# Nanobody substitutions against a Paenibacillus DUF3024 protein

The target is a DUF3024 domain-containing protein from Paenibacillus, and the sequence may represent just one domain of it. Its site combines strands, loops and parts of helices, with both hydrophobic and charged side chains.

Target sequence: MDDFTKKRIQKIMDHYTENAVPEHVKSQMKISYKIRGNHVTLIEERQAFQSDKWVQLPVAQFRMDEKVWKVYWQDSKGKWYYIDDIDPNEDFETQLKIVDEGHNGMFWG

Starting nanobody: QVQLVESGGALVQPGGSLRLSCAASGFILLIARKRWYRQAPGKEREWVAGMSPFSRVTSYEDSVKGRFTISRDDARNTVYLQMNSLKPEDTAVYYCNVLGDQHYWGQGTQVTVSS

Predicted structure:
């Protein structure tokens, strides 16, 4: 994606992830994101229950295709699938809201 | 050590209500992805309800929407499933699940809905 769009997405995602977790648990858990090309990946990170290591649990991936954002979910084997019942949309924040709200348990679950 | 213990399963008449509990130890439930599953005799285990970290999102399988409510008590490190308007089709062993580095399961609690 171009630099202007990337900076806009970074601003949106920085704000979202900074405000996603209550302050008193931020040492044990955070919400983060990665941008690679036209892909924005939303990630839940937390300490493993039985070790000192942090684990990353992907939540959703937003893919830009011809100026619209498509929403993908990840199966148990790590493969990403397009979600048919979430329409592509030019507005990234609309897609982020759908994921934030969980979409009938598909995300966060 | 991570442990989940379900309780509250019982025999109840159709239309009745039950509240299941899942007490957790060895981690903080608030920051976990929390789920209820159930398994009827001869059937595969199925997802029933889920609660995101910090309860930002709750979600339900279609057949239980409006009848079941997932909730939590942080002081007791416990997640609940309130089950109302119970039907014979709700008869199953109910399991608590959390996702950490792997899935952790409780032993299950039996719910039987029968006249």

All structures are modelled, and every outcome is a prediction drawn from them, not a measurement. Numbering is sequential along each chain, not by an antibody scheme. Each step modifies the reference, the best design so far, and is compared with it. Substitutions are always in the binder.

## Step 1: V57→F and D101→S

V57 in CDR2 rests against target E101, while binder D101 in CDR3 grazes target A48 and V55. The pair ranks lower. No reliable complex emerges, so the contacts cannot explain the drop.

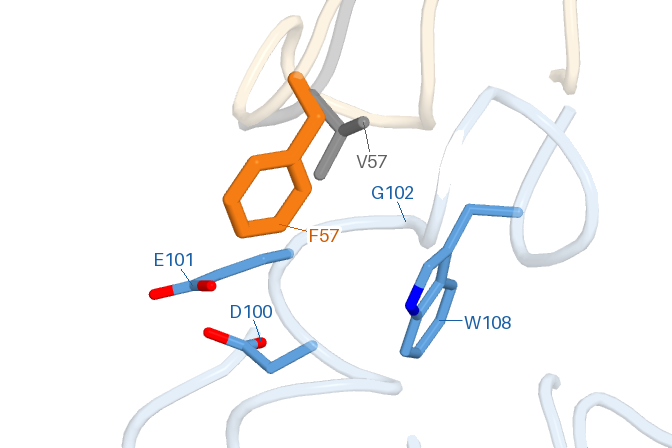
V57→F near target D100, E101 and W108, with the old side chain gray, the new one orange and target residues blue. Throughout, dashed lines are the polar contacts of just the one model drawn; a bond that most other predictions lack is treated as absent in the text.

## Step 2: G100→L and Y104→N

In CDR3, G100 brushes target R46, F49 and L57, and Y104 leans on F49. Computed binding goes down. The placement is uncertain, and neither substitution can be singled out.

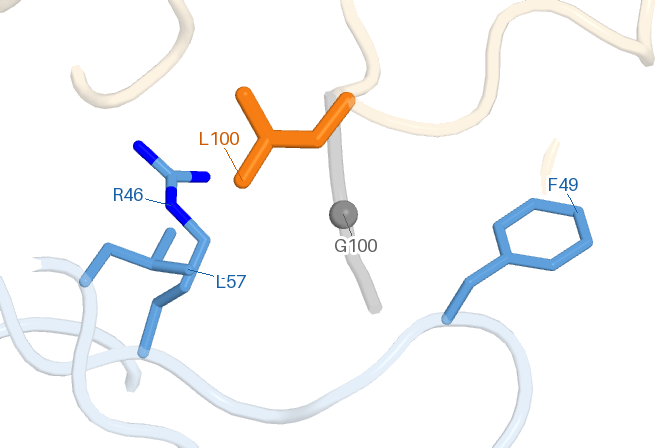
G100→L beside target R46, F49 and L57.

## Step 3: R33→I and P53→Y

R33 in CDR1 forms a salt bridge with target E44 and touches W108; P53 in CDR2 meets target M29. The predicted effect is negative, with no dependable pose. Isoleucine cannot form the salt bridge, which may contribute.

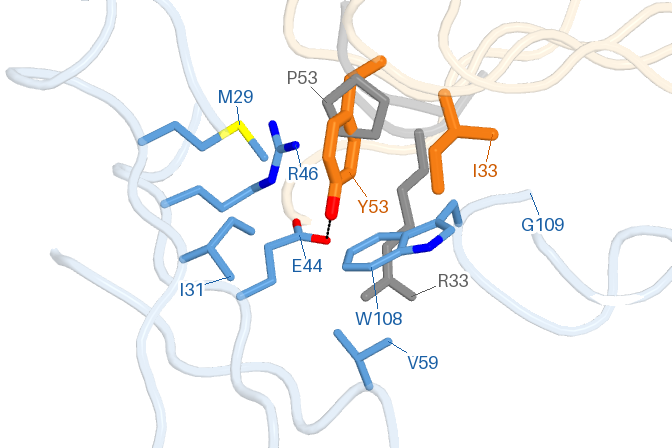
R33→I and P53→Y around target M29, E44 and W108.

## Step 4: R33→Y and L99→D

The arginine that pairs with target E44 changes along with CDR3's L99, whose backbone hydrogen-bonds to target R46. This variant ranks lower. Its binding geometry is unresolved, so the lost positive charge is only a possible cause.

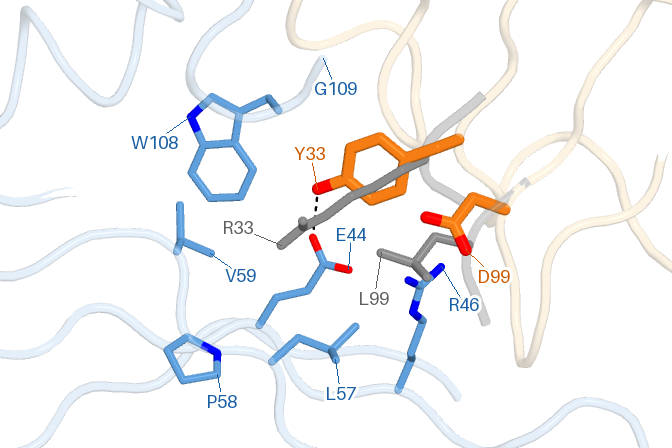
R33→Y and L99→D near target E44, R46 and L57.

## Step 5: F54→L

F54 in CDR2 covers a hydrophobic patch of target V21, P22, V25 and M29. Computed binding goes up, and this design becomes the reference. Leucine retains V21, P22 and M29, and binder A32 now reaches target F49. The smaller side chain may fit the patch more comfortably while still shielding it from water.

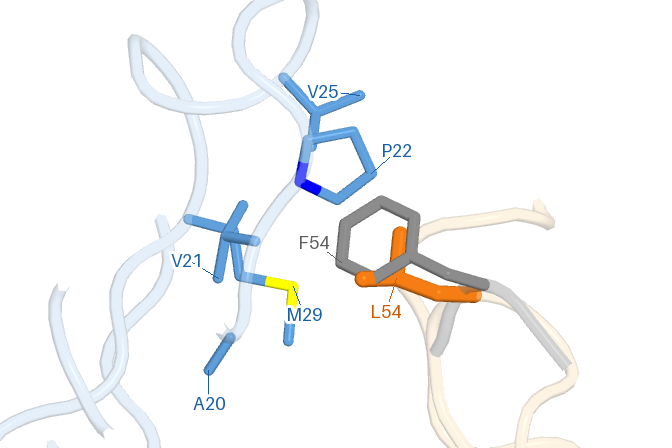
F54→L among target V21, P22, V25 and M29.

## Step 6: R56→K and G100→Y

R56 in CDR2 forms a salt bridge with target D100 and hydrogen-bonds to the A20 backbone. Binder G100 now makes a backbone hydrogen bond to target R46. The pair ranks far higher, and both substitutions carry forward.

K56 preserves the salt bridge. Y100 keeps the backbone bond, lies against R46 and adds a hydrogen bond to the target Q47 backbone. Binder I31 gains target Q28 and R46, and binder D101 bonds to the F49 backbone, although binder F27 and A32 leave F49. The tyrosine plausibly anchors CDR3, but its share cannot be separated from the lysine's.

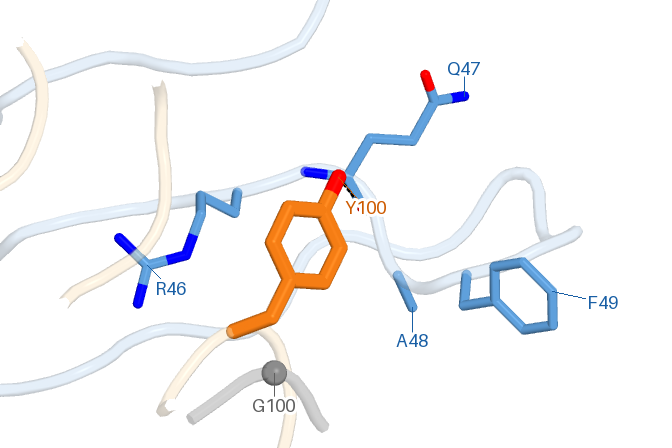
G100→Y beside target R46, Q47, A48 and F49.

## Step 7: L99→A

L99 bonds to target R46 through its backbone. The predicted effect is strongly negative. Alanine keeps that bond, but binder I31 loses contact with R46. The leucine side chain evidently matters too, perhaps by filling space near target L57 and supporting the neighboring loops.

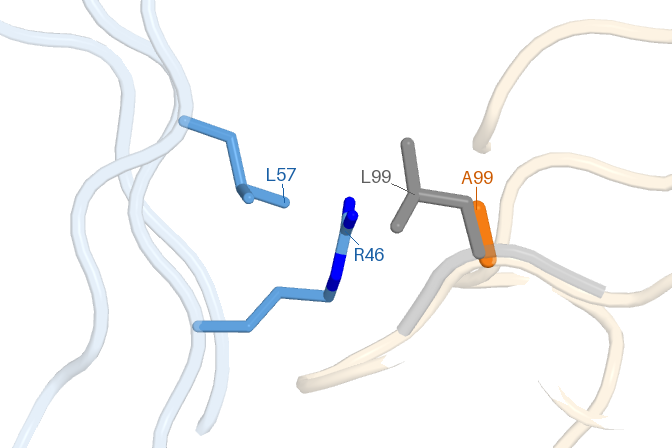
L99→A near target R46 and L57.

## Step 8: L30→Y and H103→D

L30 in CDR1 skims target H24 and V25, while H103 in CDR3 has no lasting contact. The design ranks higher and takes over as the reference. Y30 settles against V25, and D103 stays clear of the target. The ring may improve coverage of the hydrophobic patch, though an indirect effect of the aspartate is also possible.

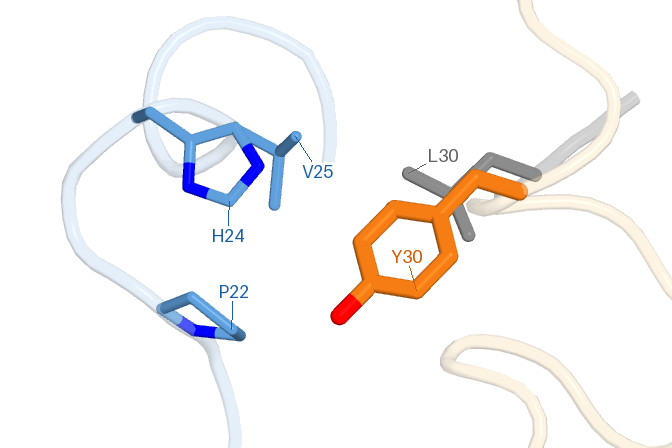
L30→Y beside target P22, H24 and V25.

## Step 9: S52→E and D101→S

S52 in CDR2 touches target W108. Binder D101 lies against target A48 and V55 and hydrogen-bonds to the F49 backbone. Computed binding goes down sharply. E52 still meets W108, but S101 retains only V55. The lost hydrogen bond could be responsible, as could a new negative charge near acidic target D100 and E101.

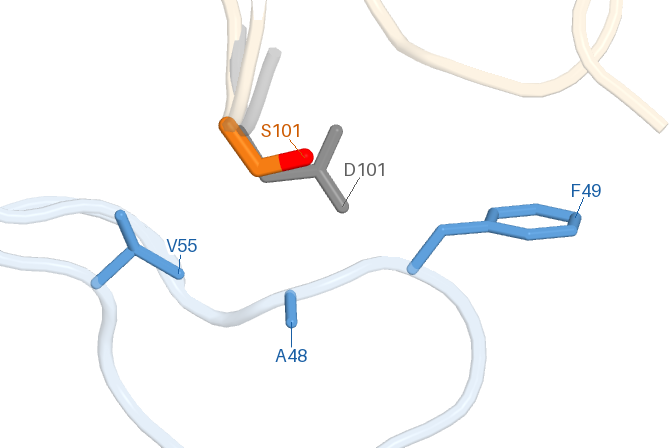
D101→S near target A48, F49 and V55.

## Step 10: S52→K and S59→L

These CDR2 serines contact target W108 and N104, respectively. The result ranks lower. K52 adds a salt bridge to target D100, and L59 reaches G102, G105 and W108, but binder I31 loses target M29 and R46. Extra bulk in CDR2 may shift the binder at CDR1's expense.

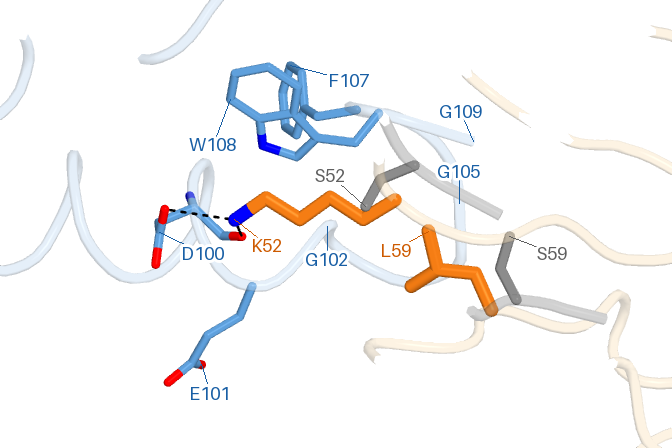
S52→K and S59→L around target D100, G102, G105 and W108.

## Step 11: P53→D and Y100→S

P53 sits against target M29, while Y100 engages target R46 and Q47. Here the predicted effect is negative and large. D53 gains a backbone bond with target W108 but puts its charge close to E44, and S100 only grazes R46. Binder R35 and L99 also lose hydrogen bonds. Charge repulsion and the missing ring are both plausible causes.

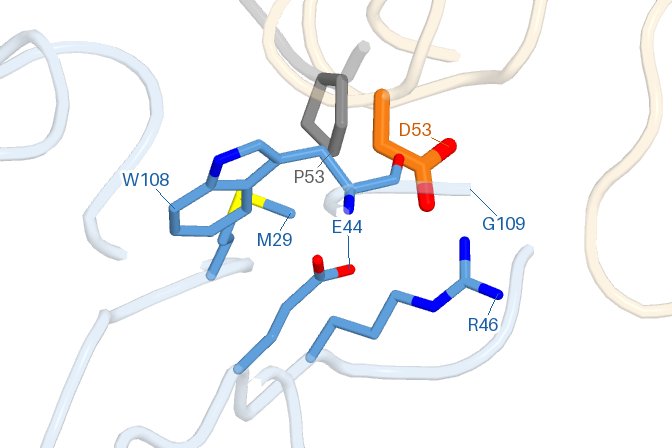
P53→D near target M29, E44 and W108.

## Step 12: K56→Y and L99→I

K56 pairs with target D100, and L99 touches target L57 as well as bonding to R46. Computed binding goes down. Y56 merely brushes target A20, while I99 keeps the backbone bond but loses L57. Either the lost salt bridge or isoleucine's different branching could account for this.

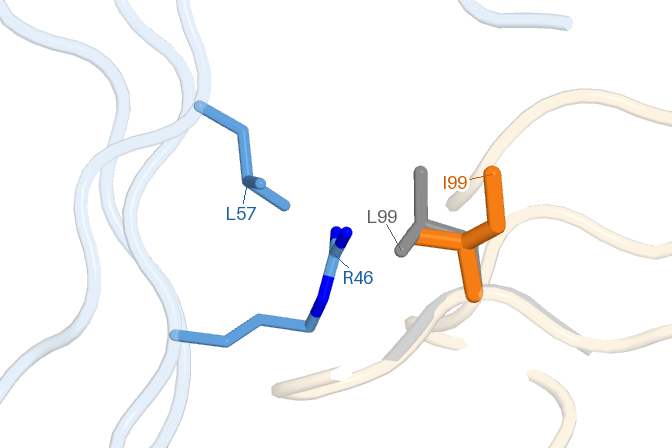
L99→I beside target R46 and L57.

## Step 13: R33→Y

R33 pairs with target E44, lies against W108 and G109, and bonds to the G109 backbone, despite the like charge of R46 nearby. On its own, this substitution ranks far lower. Tyrosine hydrogen-bonds to E44 and still touches W108 and G109, but binder I31 and L99 lose their hold on R46. A neutral ring seems a poor replacement for the salt bridge and may displace its neighbors.

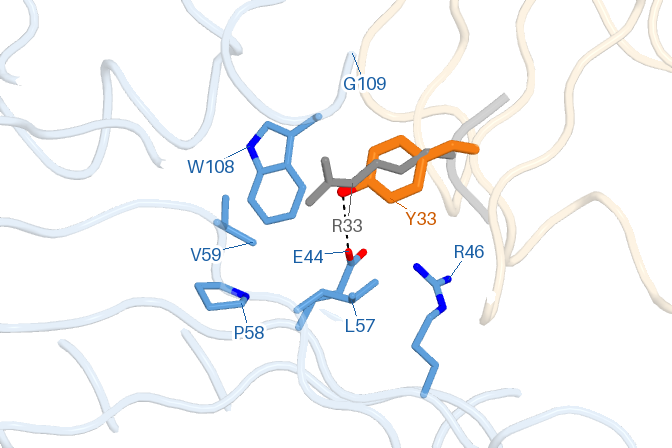
R33→Y among target E44, R46, W108 and G109.

## Step 14: V57→G and Y104→L

V57 contacts target E101, and Y104 by now only skims target F49. The predicted effect is negative. L104 sits more firmly against F49, but G57 just grazes target G105, and binder Y30 and L54 lose contacts with the hydrophobic patch. Glycine may loosen CDR2, though its effect is not isolated.

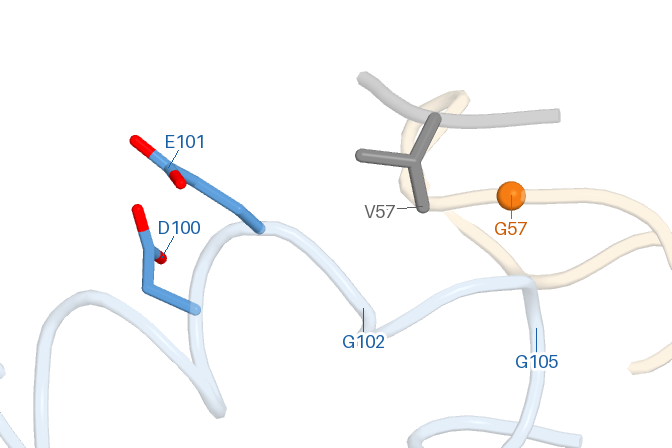
V57→G near target E101, G102 and G105.

## Step 15: Y100→F and Y104→G

Y100 hydrogen-bonds to target R46 and Q47, while Y104 has only slight contact with target F49. Computed binding goes down steeply. F100 loses those bonds and meets target L57 instead, G104 has no stable contact, and binder I31 leaves R46. The hydroxyl of Y100 may hold its ring in place, but glycine at 104 could also unsettle CDR3.

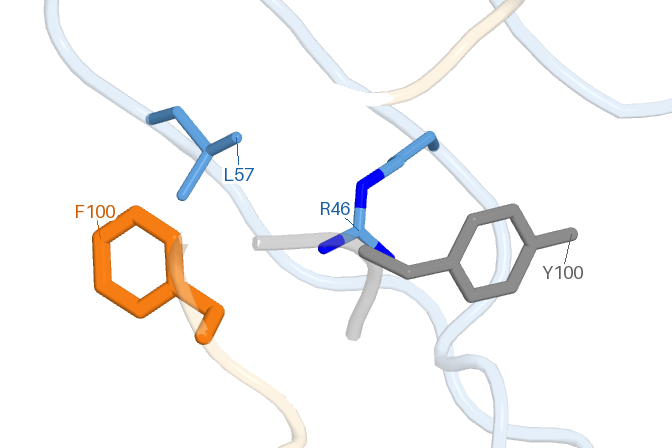
Y100→F near target R46 and L57, with the old binder laid onto the new pose.

## Step 16: R33→S

R33 links target E44 with W108 and G109. The serine variant ranks lower. S33 bonds to the W108 backbone but does not reach E44, and binder I31 again loses R46. Since both a small polar residue and an aromatic one fall short, arginine's charge and reach probably matter.

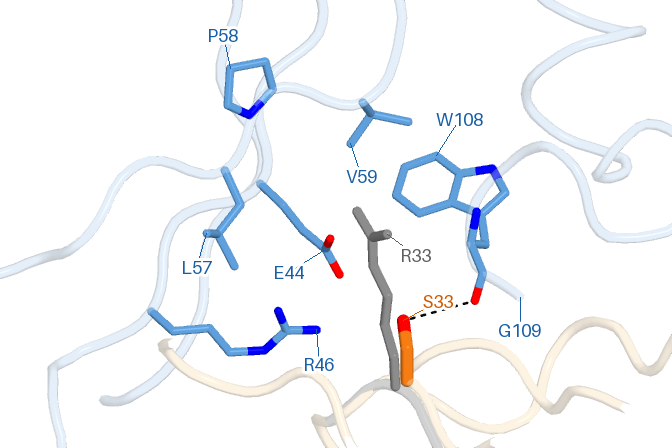
R33→S near target E44, R46, W108 and G109.

## The final design

The best design comes from step 8 and carries L30→Y, F54→L, R56→K, G100→Y and H103→D. It ranks far higher than the start, with a confidently predicted interface.

Final nanobody: QVQLVESGGALVQPGGSLRLSCAASGFILYIARKRWYRQAPGKEREWVAGMSPLSKVTSYEDSVKGRFTISRDDARNTVYLQMNSLKPEDTAVYYCNVLYDQDYWGQGTQVTVSS

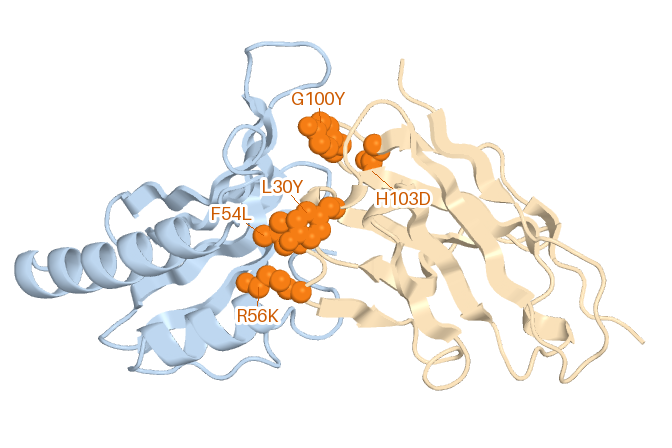
The final complex, with the target pale blue, the binder pale orange and side chains that differ from the start as orange spheres.

## What the predictions favor

The predictions favor positive side chains opposite the target's acids: binder R33 for E44 and K56 for D100. Target R46 appears central, met by binder I31, L99 and Y100, and losing the I31 contact accompanies many setbacks. Leucine is preferred at 99 and tyrosine at 100, with binder D101 bonding to the target F49 backbone.

The target's V21, P22, V25 and M29 patch suits nonpolar surfaces from binder Y30, I31, P53 and L54. Near target W108 and E101, the best design keeps small S52, V57 and S59.

The clearest things to avoid, each tested alone, are replacing R33 with tyrosine or serine and trimming L99 to alanine. Paired substitutions also caution against acids at 52 or 53, extra bulk at 52 and 59, and removing the hydroxyl at 100. New contacts can accompany weaker predicted binding when existing ones are lost.